Designing a nanobody against a PspA-associated domain

The target is a PspA-associated domain-containing protein from Thermoleophilia, possibly a single domain of it.

Target sequence: MIVRVLGEGQFRLDDTVFNGANAIDERLQAAVEANDAAAFDAALNELVALITDQGERVPDAEIVQSDAIVPGTGTSLEEIHSLLADDGLIPG

Starting nanobody, numbered sequentially along the chain: EVQLVESGGGLVQAGGSLRLSCVASGIFGRLAIAAWYRQPPGNERDWVATIRGGDTDYADSVKGRFTVSRDNAKNTLYLQMNSLEPEDTATYYCWDVFQQIWGQGTLVTVSS

Predicted structure:
């Protein structure tokens, strides 16, 4: 399993780290459903910390595709919401 | 590679209905914060609808006719389109905000 953390790089996760990451992602989705910014921020920081601390960094020179993408540490729920183009502008 | 795959497009007569689906192949983010866009032939991509957890919002041109929803168990985003008009003819795209990725699109053609 290869995960890209935006602004940090790619990490290889074994099954144990992946299962831990998936459990944290459930908390992230619950925080989005509840519009709970504090819970979102805590879960995202925990997710990124798990991936970066327990994952194996893939050197940038190694060309591999990612199986998942996550925002980097410090990305807030408000920032995620601001990426929606409610005024008709196209993201990206 | 992480992908979004739209489906459910096709040819339909005016006044008809279609239900589009968008499935994320990744495992994080899972379309909890997502949007539908459409690109009419020869035009720019326009916003259609947004879902943010339990909250939804719609472009004025589709309000009351289109409904966005998400099936949490299947990690699938839906767009139910009713009372279709020829002006709804476009390629429809989903956008996953958390992963910042687009789908490849599904074509909807509404004939008069």
């Amino acid at each position: 399993m290869i995960v890209r953390v935006l602004g940090e790089g790619q990490f290889r996760l074994d099954d144990t780290v992946f299962n831990g990451a998936n459990a944290i992602d459930e908390r992230l989705q619950a925080a989005v459903e509840a519009n709970d910014a504090a819970a979102f921020d805590a879960a995202l920081n925990e997710l990124v910390a798990l991936i970066t601390d327990q994952g194996e960094r893939v050197p940038d020179a190694e060309i591999v595709q990612s199986d998942a993408i996550v925002p980097g540490t410090g990305t807030s729920l408000e920032e995620i919401h601001s990426l929606l183009a409610d005024d008709g502008l196209i993201p990206g | 590679e992480v992908q979004l795959v739209e489906s459910g497009g096709g040819l339909v007569q005016a006044g008809g209905s279609l239900r589009l689906s968008c499935v994320a192949s990744g495992i994080f983010g899972r379309l909890a914060i997502a949007a539908w866009y459409r690109q009419p032939p020869g035009n720019e991509r326009d916003w259609v609808a947004t879902i943010r957890g339990g909250d939804t919002d719609y472009a004025d041109s589709v309000k009351g006719r289109f409904t966005v929803s998400r099936d949490n168990a299947k990690n699938t985003l839906y767009l139910q389109m009713n009372s279709l008009e020829p002006e709804d003819t476009a390629t429809y795209y989903c956008w996953d905000v958390f992963q910042q990725i687009w789908g490849q699109g599904t074509l909807v053609t509404v004939s008069s």

All structures and binding effects described here are computed predictions rather than measurements.

1. True or false: the F28P+I101L variant is predicted to bind less tightly than the starting design. Result: True, far less tightly, and it cannot be placed reliably on the target. The binder's Phe28, in CDR1, normally rests against the target's Val3, Ala21, Asp25, Ala68 and Val70, while Ile101 in CDR3 only grazes the target's Ile69. Proline removes an aromatic ring and constrains the backbone, so it is the likelier cause, though the mutations are not separated.

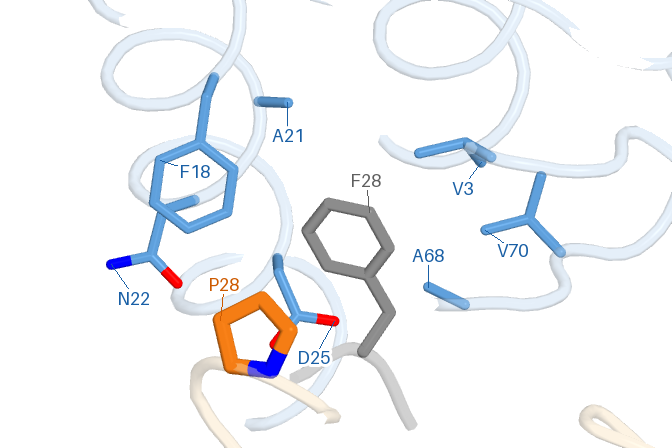
F28P near the target's Val3, Ala21, Asp25 and Val70, with the variant laid onto the earlier pose, the old side chain gray, the new one orange and target residues blue. The close-ups each come from a single predicted structure, whose polar contacts are dashed; the text follows the consensus of the predictions, so the two can differ.

2. F28Y+F98W+Q99F: good idea or bad idea for predicted binding? Result: Bad idea; modelled affinity drops sharply, with no dependable pose. In the running best, CDR3's Phe98 sits among the target's hydrophobic Leu28, Phe40, Leu44, Val70 and Pro71, and the binder's Gln99 hydrogen-bonds to the backbone of the target's Ile69. Enlarging both phenylalanines may crowd their sites, and Phe99 has no side-chain group to make that bond.

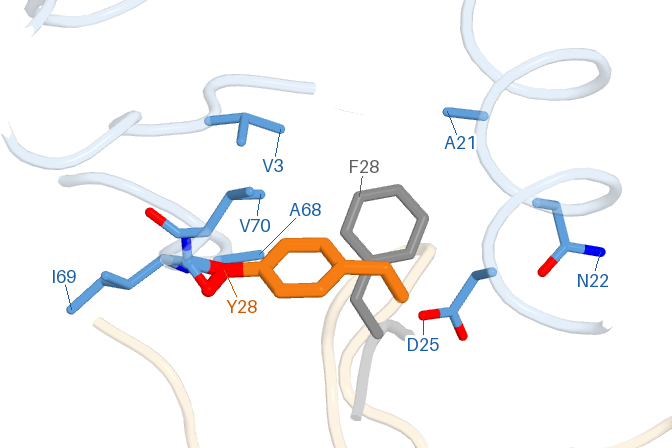
F28Y beside the target's Val3, Ala21, Asp25 and Val70.

3. Is the G29S+V97A variant a stronger predicted binder? Result: Yes, stronger, and it becomes the running best. In CDR3, Val97 touches the target's Ile80, Leu83 and Leu84, whereas Ala97 keeps only Leu84. In CDR1, Ser29 finds no lasting partner, but the binder's Ile27 gains the target's Ala21 and Asn22, and Phe28 gains the target's Met1. Other contacts disappear, including a backbone bond from the binder's Val2 to the target's Ser66. A smaller residue at 97 may let the loops settle differently, but the contacts do not clearly explain the gain.

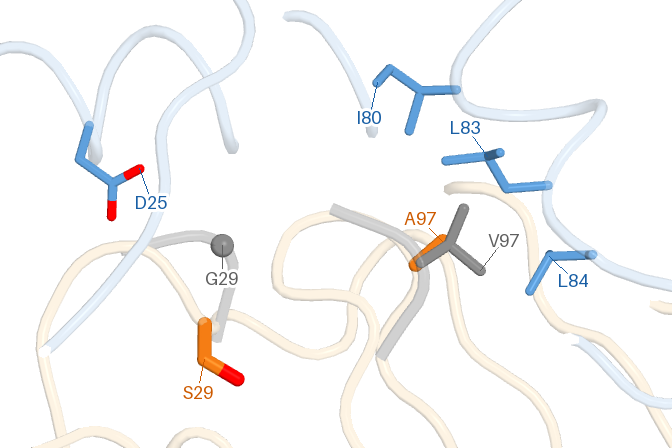
V97A and G29S with the target's Asp25, Ile80, Leu83 and Leu84.

4. Suppose A34R+W95L were present. Would the nanobody be predicted to bind more poorly? Result: Yes, much more poorly, and its position becomes uncertain. Ala34 in CDR1 brushes the target's Leu84, and Trp95 in CDR3 lies against that same leucine. The pair puts a long, charged side chain by a hydrophobic surface and removes a broad ring from it, either of which could be costly.

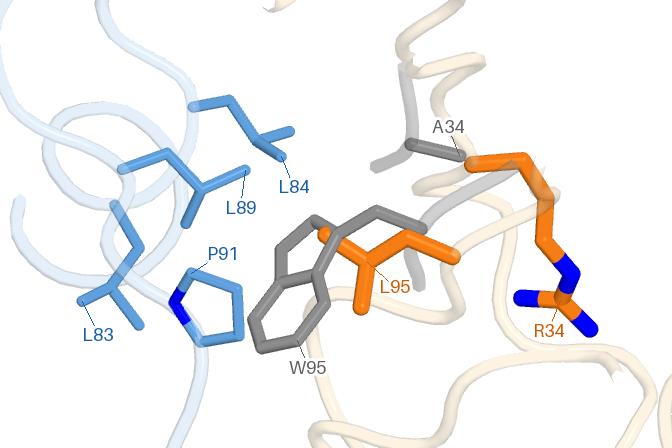
W95L and A34R near the target's Leu83, Leu84 and Pro91.

5. True or false: R30G+D57K+A97Y is expected to bind less tightly than the running best. Result: True, by a wide margin, with no trustworthy pose. CDR1's Arg30 forms a salt bridge with the target's Asp25 and a hydrogen bond with its Asn22, neither of which glycine has a side chain to make. Asp57 in CDR2 has no regular partner. Tyrosine may be too bulky for the spot where the binder's Ala97 meets the target's Leu84, but no mutation is isolated here.

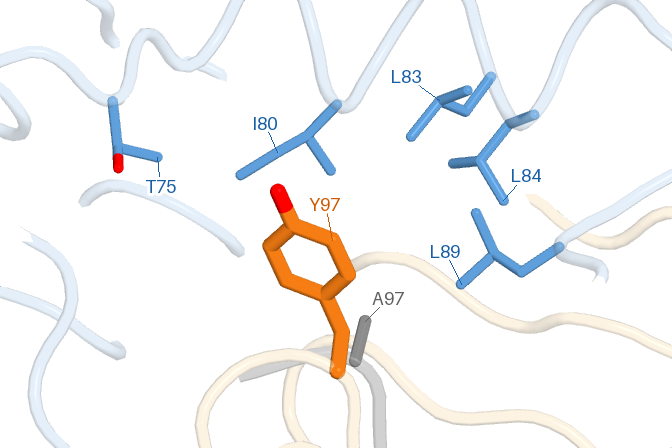
A97Y beside the target's Ile80, Leu83 and Leu84.

6. R30S+A34K+R52D: good idea or bad idea for modelled affinity? Result: Bad idea; predicted binding falls steeply and no clear complex emerges. CDR2's Arg52 normally lies along the target's His81 and Leu84 and hydrogen-bonds to the His81 backbone. Aspartate is shorter and negative, probably a poor match for this acidic target. The binder also gives up its Arg30 salt bridge and again takes a charge at 34, so several explanations are possible.

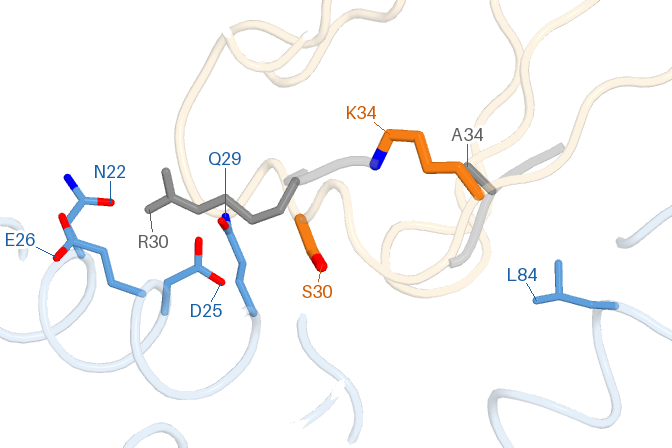
R30S and A34K with the target's Asn22, Asp25, Gln29 and Leu84.

7. Is the A34W+T50Y variant expected to be a stronger binder? Result: No, a far weaker one in the prediction, without a reliable pose. The binder's Ala34 and its CDR2 residue Thr50 both border the target's Leu84. Aromatic rings often suit a leucine, but these probably need more room than is available. Every design so far with a large residue at 34 fares badly, though each has other mutations too.

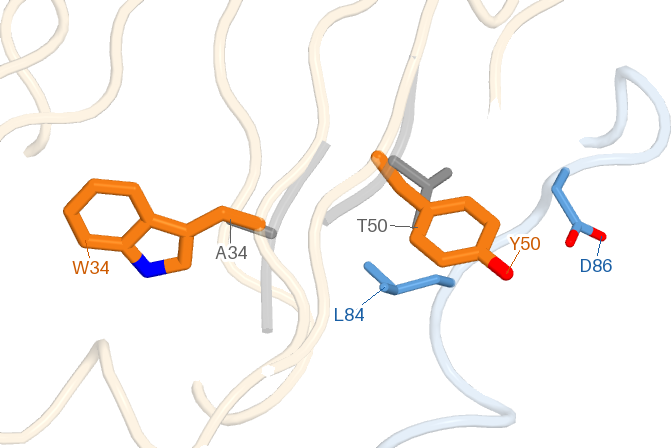
T50Y and A34W near the target's Leu84 and Asp86, with the variant laid onto the earlier pose.

8. Suppose R52Y+G54R were present in CDR2. Would predicted binding become poorer? Result: No, it is about as good as before, and the running best stays. Tyr52 trades arginine's backbone hydrogen bond and Leu84 contact for packing against the target's Leu77, while still touching its His81. Arg54 hydrogen-bonds to the backbone of the target's Glu33, which glycine only skims. Gains and losses may simply cancel.

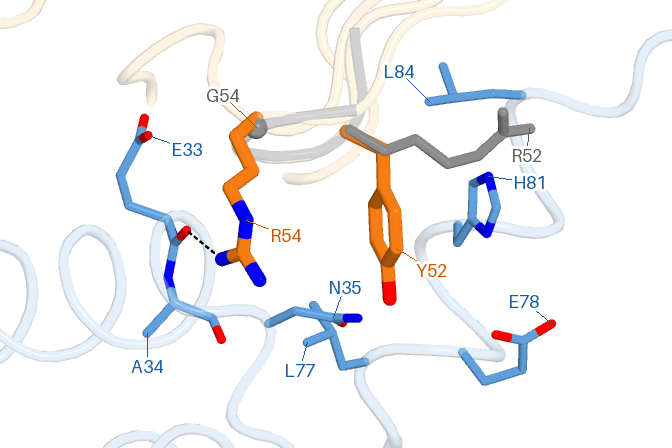
R52Y and G54R among the target's Glu33, Leu77, His81 and Leu84.

9. True or false: A35Y+G54T is modelled as binding less tightly than the running best. Result: True, predicted binding weakens. In CDR1, Tyr35 hydrogen-bonds to the backbone of the target's Leu83, where alanine is only marginally in touch with its Leu84. Thr54 stays as peripheral as glycine. However, the binder's Ile33 loses the target's Leu84, Ile27 loses the target's Ala21, and Phe28 loses a backbone bond to the target's Asp25. The new ring may win its bond by displacing neighbors.

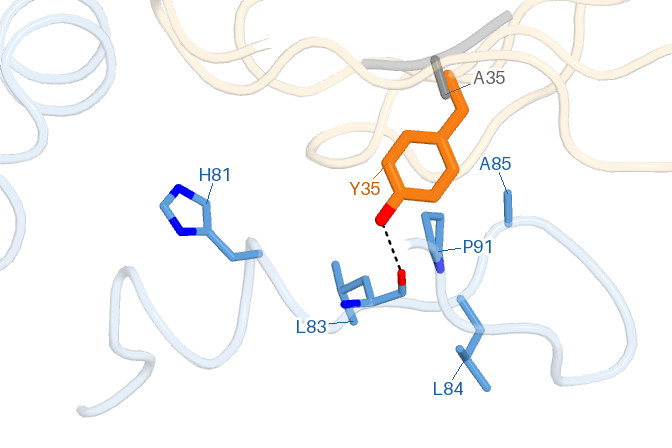
A35Y beside the target's His81, Leu83 and Leu84.

10. R52S+Q99R: good idea or bad idea for predicted binding? Result: Bad idea; computed affinity drops. The binder's Ser52 hydrogen-bonds to the target's His81 but lacks arginine's packing against that residue and Leu84. Arg99 still touches the target's Ile69 but loses glutamine's bond to its backbone, and CDR1 sheds contacts with the target's Met1, Ala21 and Asn22. Serine may be too short to cover the helix, although either mutation could contribute.

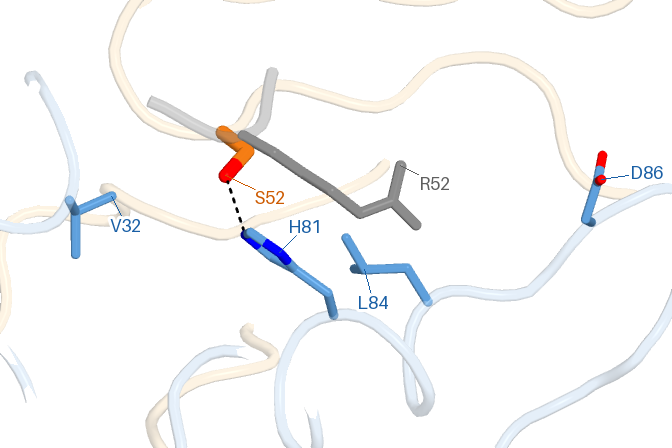
R52S near the target's His81, Leu84 and Asp86.

11. Is the I33L+Q99R variant a stronger predicted binder? Result: Yes, stronger, and both mutations carry forward. In CDR1, Ile33 touches the target's Val32, Ile80, His81 and Leu84; Leu33 keeps Val32 and Ile80 and exchanges the others for Phe40 and Leu77. Leucine branches farther from the backbone, which may help it reach between the helices. The binder's Glu1 also gains a bond to the backbone of the target's Ser66. Arg99 behaves as in design 10, so the opposite outcomes suggest that Leu33 helps, that Ser52 hurts, or both.

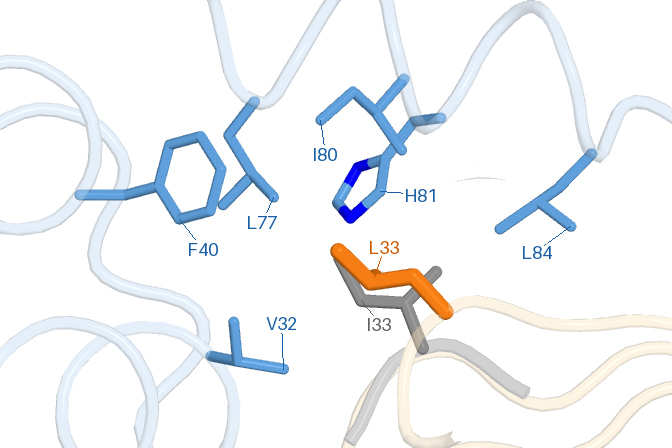
I33L among the target's Val32, Phe40, Leu77 and Ile80.

12. Suppose L31G+R52A were present. Would the nanobody be a poorer binder in the prediction? Result: Yes, far poorer, with no settled placement. Leu31 in CDR1 has no consistent target contact, so its effect is hard to read. Alanine at 52 removes most of the side chain covering the target's His81 and Leu84, which fits the idea that a short residue is inadequate there.

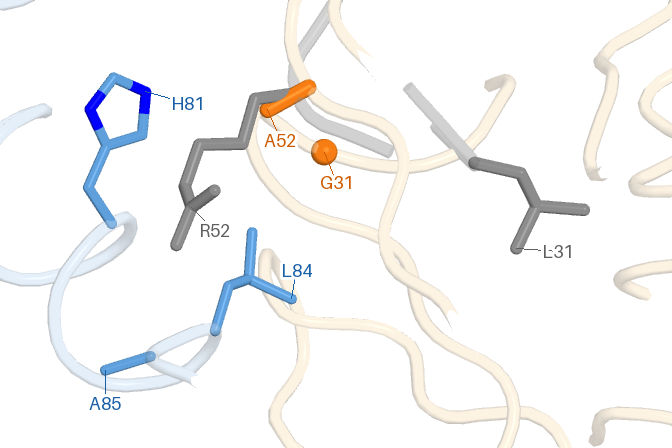
R52A and L31G with the target's His81, Leu84 and Ala85, the variant laid onto the earlier pose.

13. True or false: G26R+L33Y is predicted to bind less tightly than the running best. Result: True, much less tightly, and the binder shifts position. Tyr33 touches the target's Val32 and Leu84 but loses leucine's contacts with Phe40, Leu77 and Ile80. In CDR1, Gly26 skims the target's Asp67, whereas Arg26 skims its Asp15 and Phe18. Tyrosine's large, polar-tipped ring probably does not fit the hydrophobic space that leucine occupies.

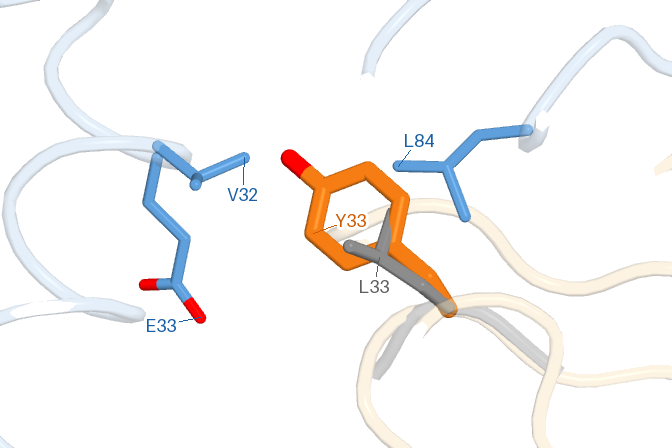
L33Y near the target's Val32, Glu33 and Leu84, with the old binder laid onto the new pose.

14. R52Y+R99L: good idea or bad idea for modelled affinity? Result: Bad idea; predicted binding drops a long way. The binder's Tyr52 leaves the target's Leu84 but hydrogen-bonds to its Asn35 and its Leu77 backbone, and Leu99 still touches the target's Ile69. These contacts do not explain so large a loss. Since Tyr52 is tolerated alongside Arg54 in design 8, the missing positive charges may matter against this acidic target.

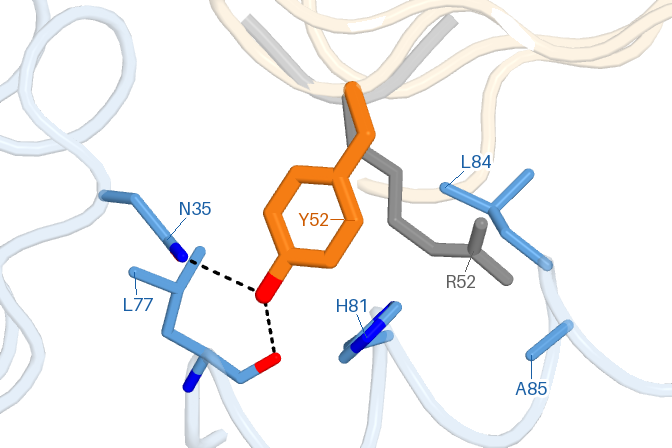
R52Y beside the target's Asn35, Leu77 and His81.

15. Is the L31G+D55T variant expected to bind more strongly? Result: No, it is a much weaker predicted binder, and its pose is unresolved. Neither the binder's Leu31 nor Asp55 in CDR2 holds a regular contact with the target, so the contacts offer no explanation. An indirect effect on loop shape is possible.

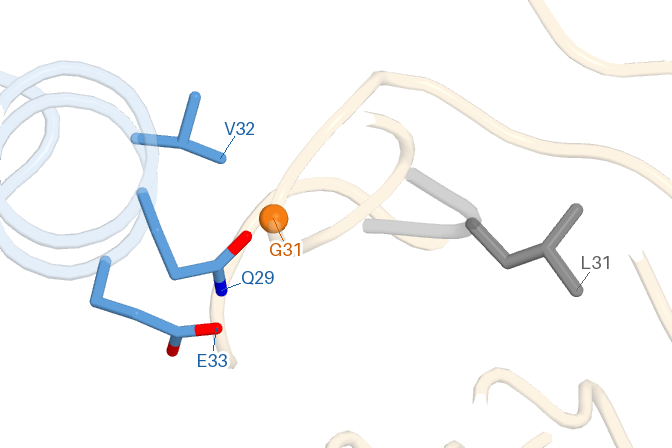
L31G near the target's Gln29, Val32 and Glu33, with the variant laid onto the earlier pose.

16. Suppose I51E+A97S were present. Would predicted binding become poorer? Result: Yes, far poorer, with no credible pose. Ile51 in CDR2 has only a glancing contact with the target's Leu84, but this position usually supports a nanobody's core, where glutamate could be disruptive. Ser97 also brings a hydroxyl to the hydrophobic spot where alanine meets that leucine.

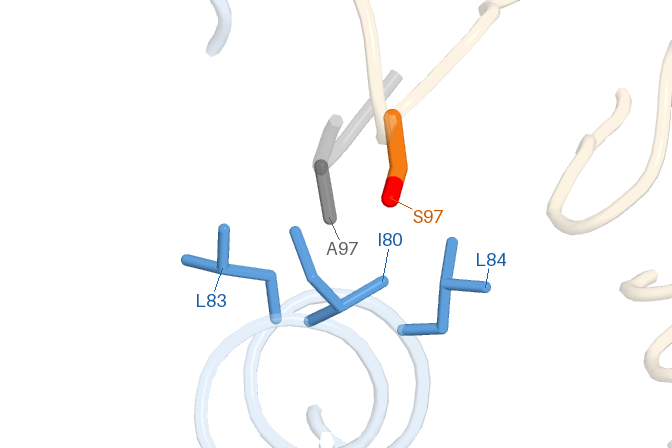
A97S beside the target's Ile80, Leu83 and Leu84.

17. True or false: R52L+F98N is expected to bind less tightly than the running best. Result: True, the predicted loss is large and the binder finds no definite position. Its Phe98 normally nestles against the target's Phe40, Val70 and Pro71, and small, polar asparagine would probably leave that pocket underfilled. Leu52 meanwhile removes the charge and some of the reach of the arginine lying along the target's His81 and Leu84.

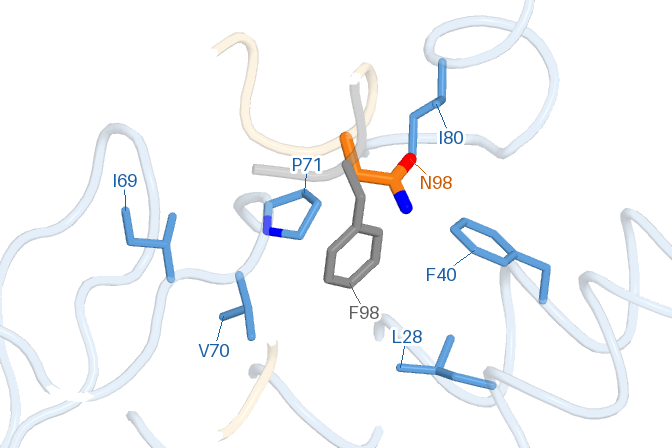
F98N near the target's Phe40, Val70 and Pro71, with the variant laid onto the earlier pose.

18. I27M+A35Y: good idea or bad idea for predicted binding? Result: Bad idea; modelled affinity falls heavily, leaving the pose in doubt. The binder's Ile27 rests against the target's Met1, Phe18 and Ala68 and shares a backbone hydrogen bond with its Asp67. Flexible methionine may hold that arrangement less well. Tyr35 also appears in the weakened design 9, so crowding near the target's Leu84 is another candidate.

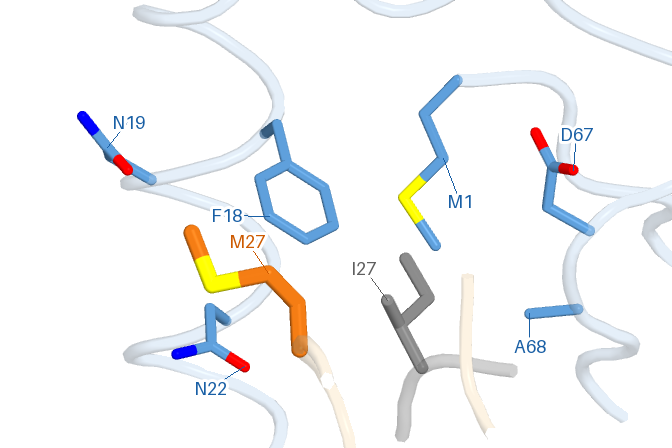
I27M among the target's Met1, Phe18, Asp67 and Ala68.

19. Is the R30G+L31G+D57K variant a stronger predicted binder? Result: Yes, stronger, and it becomes the running best. The binder's Gly30 replaces arginine's salt bridge to the target's Asp25 with a backbone hydrogen bond, Gly31 brushes the target's Gln29 and Val32, and Ser29 now hydrogen-bonds to that Gln29. The binder's Arg70 loses its salt bridge to the target's Glu33, but Lys57 removes a negative charge close to the target's Asp86.

Adjacent glycines may let CDR1 lie closer to the helix while lysine relieves repulsion. All these mutations also occur in much weaker predicted binders (designs 5, 12 and 15), so their value appears to depend on the accompanying residues, and none earns the credit alone.

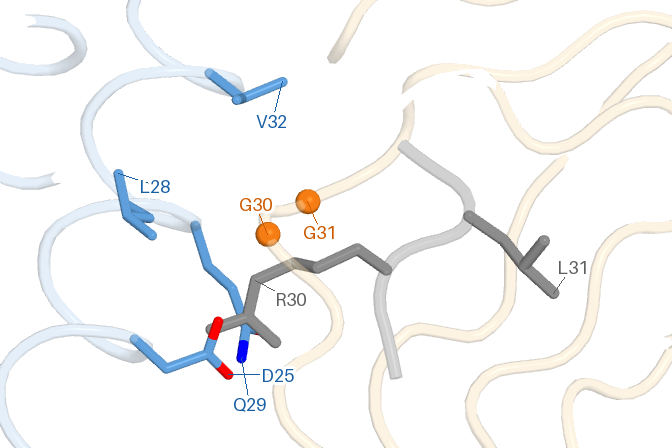
R30G and L31G beside the target's Asp25, Gln29 and Val32, with the old binder laid onto the new pose.

Design 19 is the best overall, carrying G29S+R30G+L31G+I33L+D57K+V97A+Q99R. It is predicted to bind far better than the starting nanobody, and its interface is modelled with confidence.

Final sequence: EVQLVESGGGLVQAGGSLRLSCVASGIFSGGALAAWYRQPPGNERDWVATIRGGDTKYADSVKGRFTVSRDNAKNTLYLQMNSLEPEDTATYYCWDAFRQIWGQGTLVTVSS

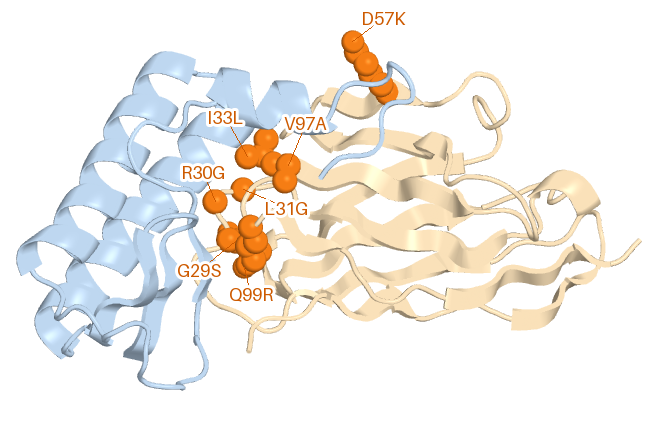
The whole final complex, with the target pale blue, the binder pale orange and the side chains that differ from the start as orange spheres.

For this target, the predictions favor closely fitted hydrophobic side chains. The binder's Ile27 and Phe28 cover the region around the target's Met1, Phe18, Ala21 and Ala68. Leu33 reaches the target's Val32, Phe40, Leu77 and Ile80, and Phe98 fills the pocket lined by the target's Leu28, Phe40, Leu44, Val70 and Pro71. The binder's Tyr37, Trp95 and Trp102 gather around the target's Pro91.

Near the target's Leu84, the predictions favor small residues at binder positions 34, 35, 50 and 97, and a long side chain, preferably arginine, at 52. Ser29 followed by two glycines suits the target's Asp25 and Gln29, at least in combination with Lys57, and positive residues at 57 and 99 plausibly complement the acidic surface.

The predictions disfavor designs that add bulk beside the target's Leu84, put tyrosine at binder position 33, shorten residue 52, or replace Phe28 or Phe98. Because the mutations always come in combination, these are tendencies rather than isolated effects.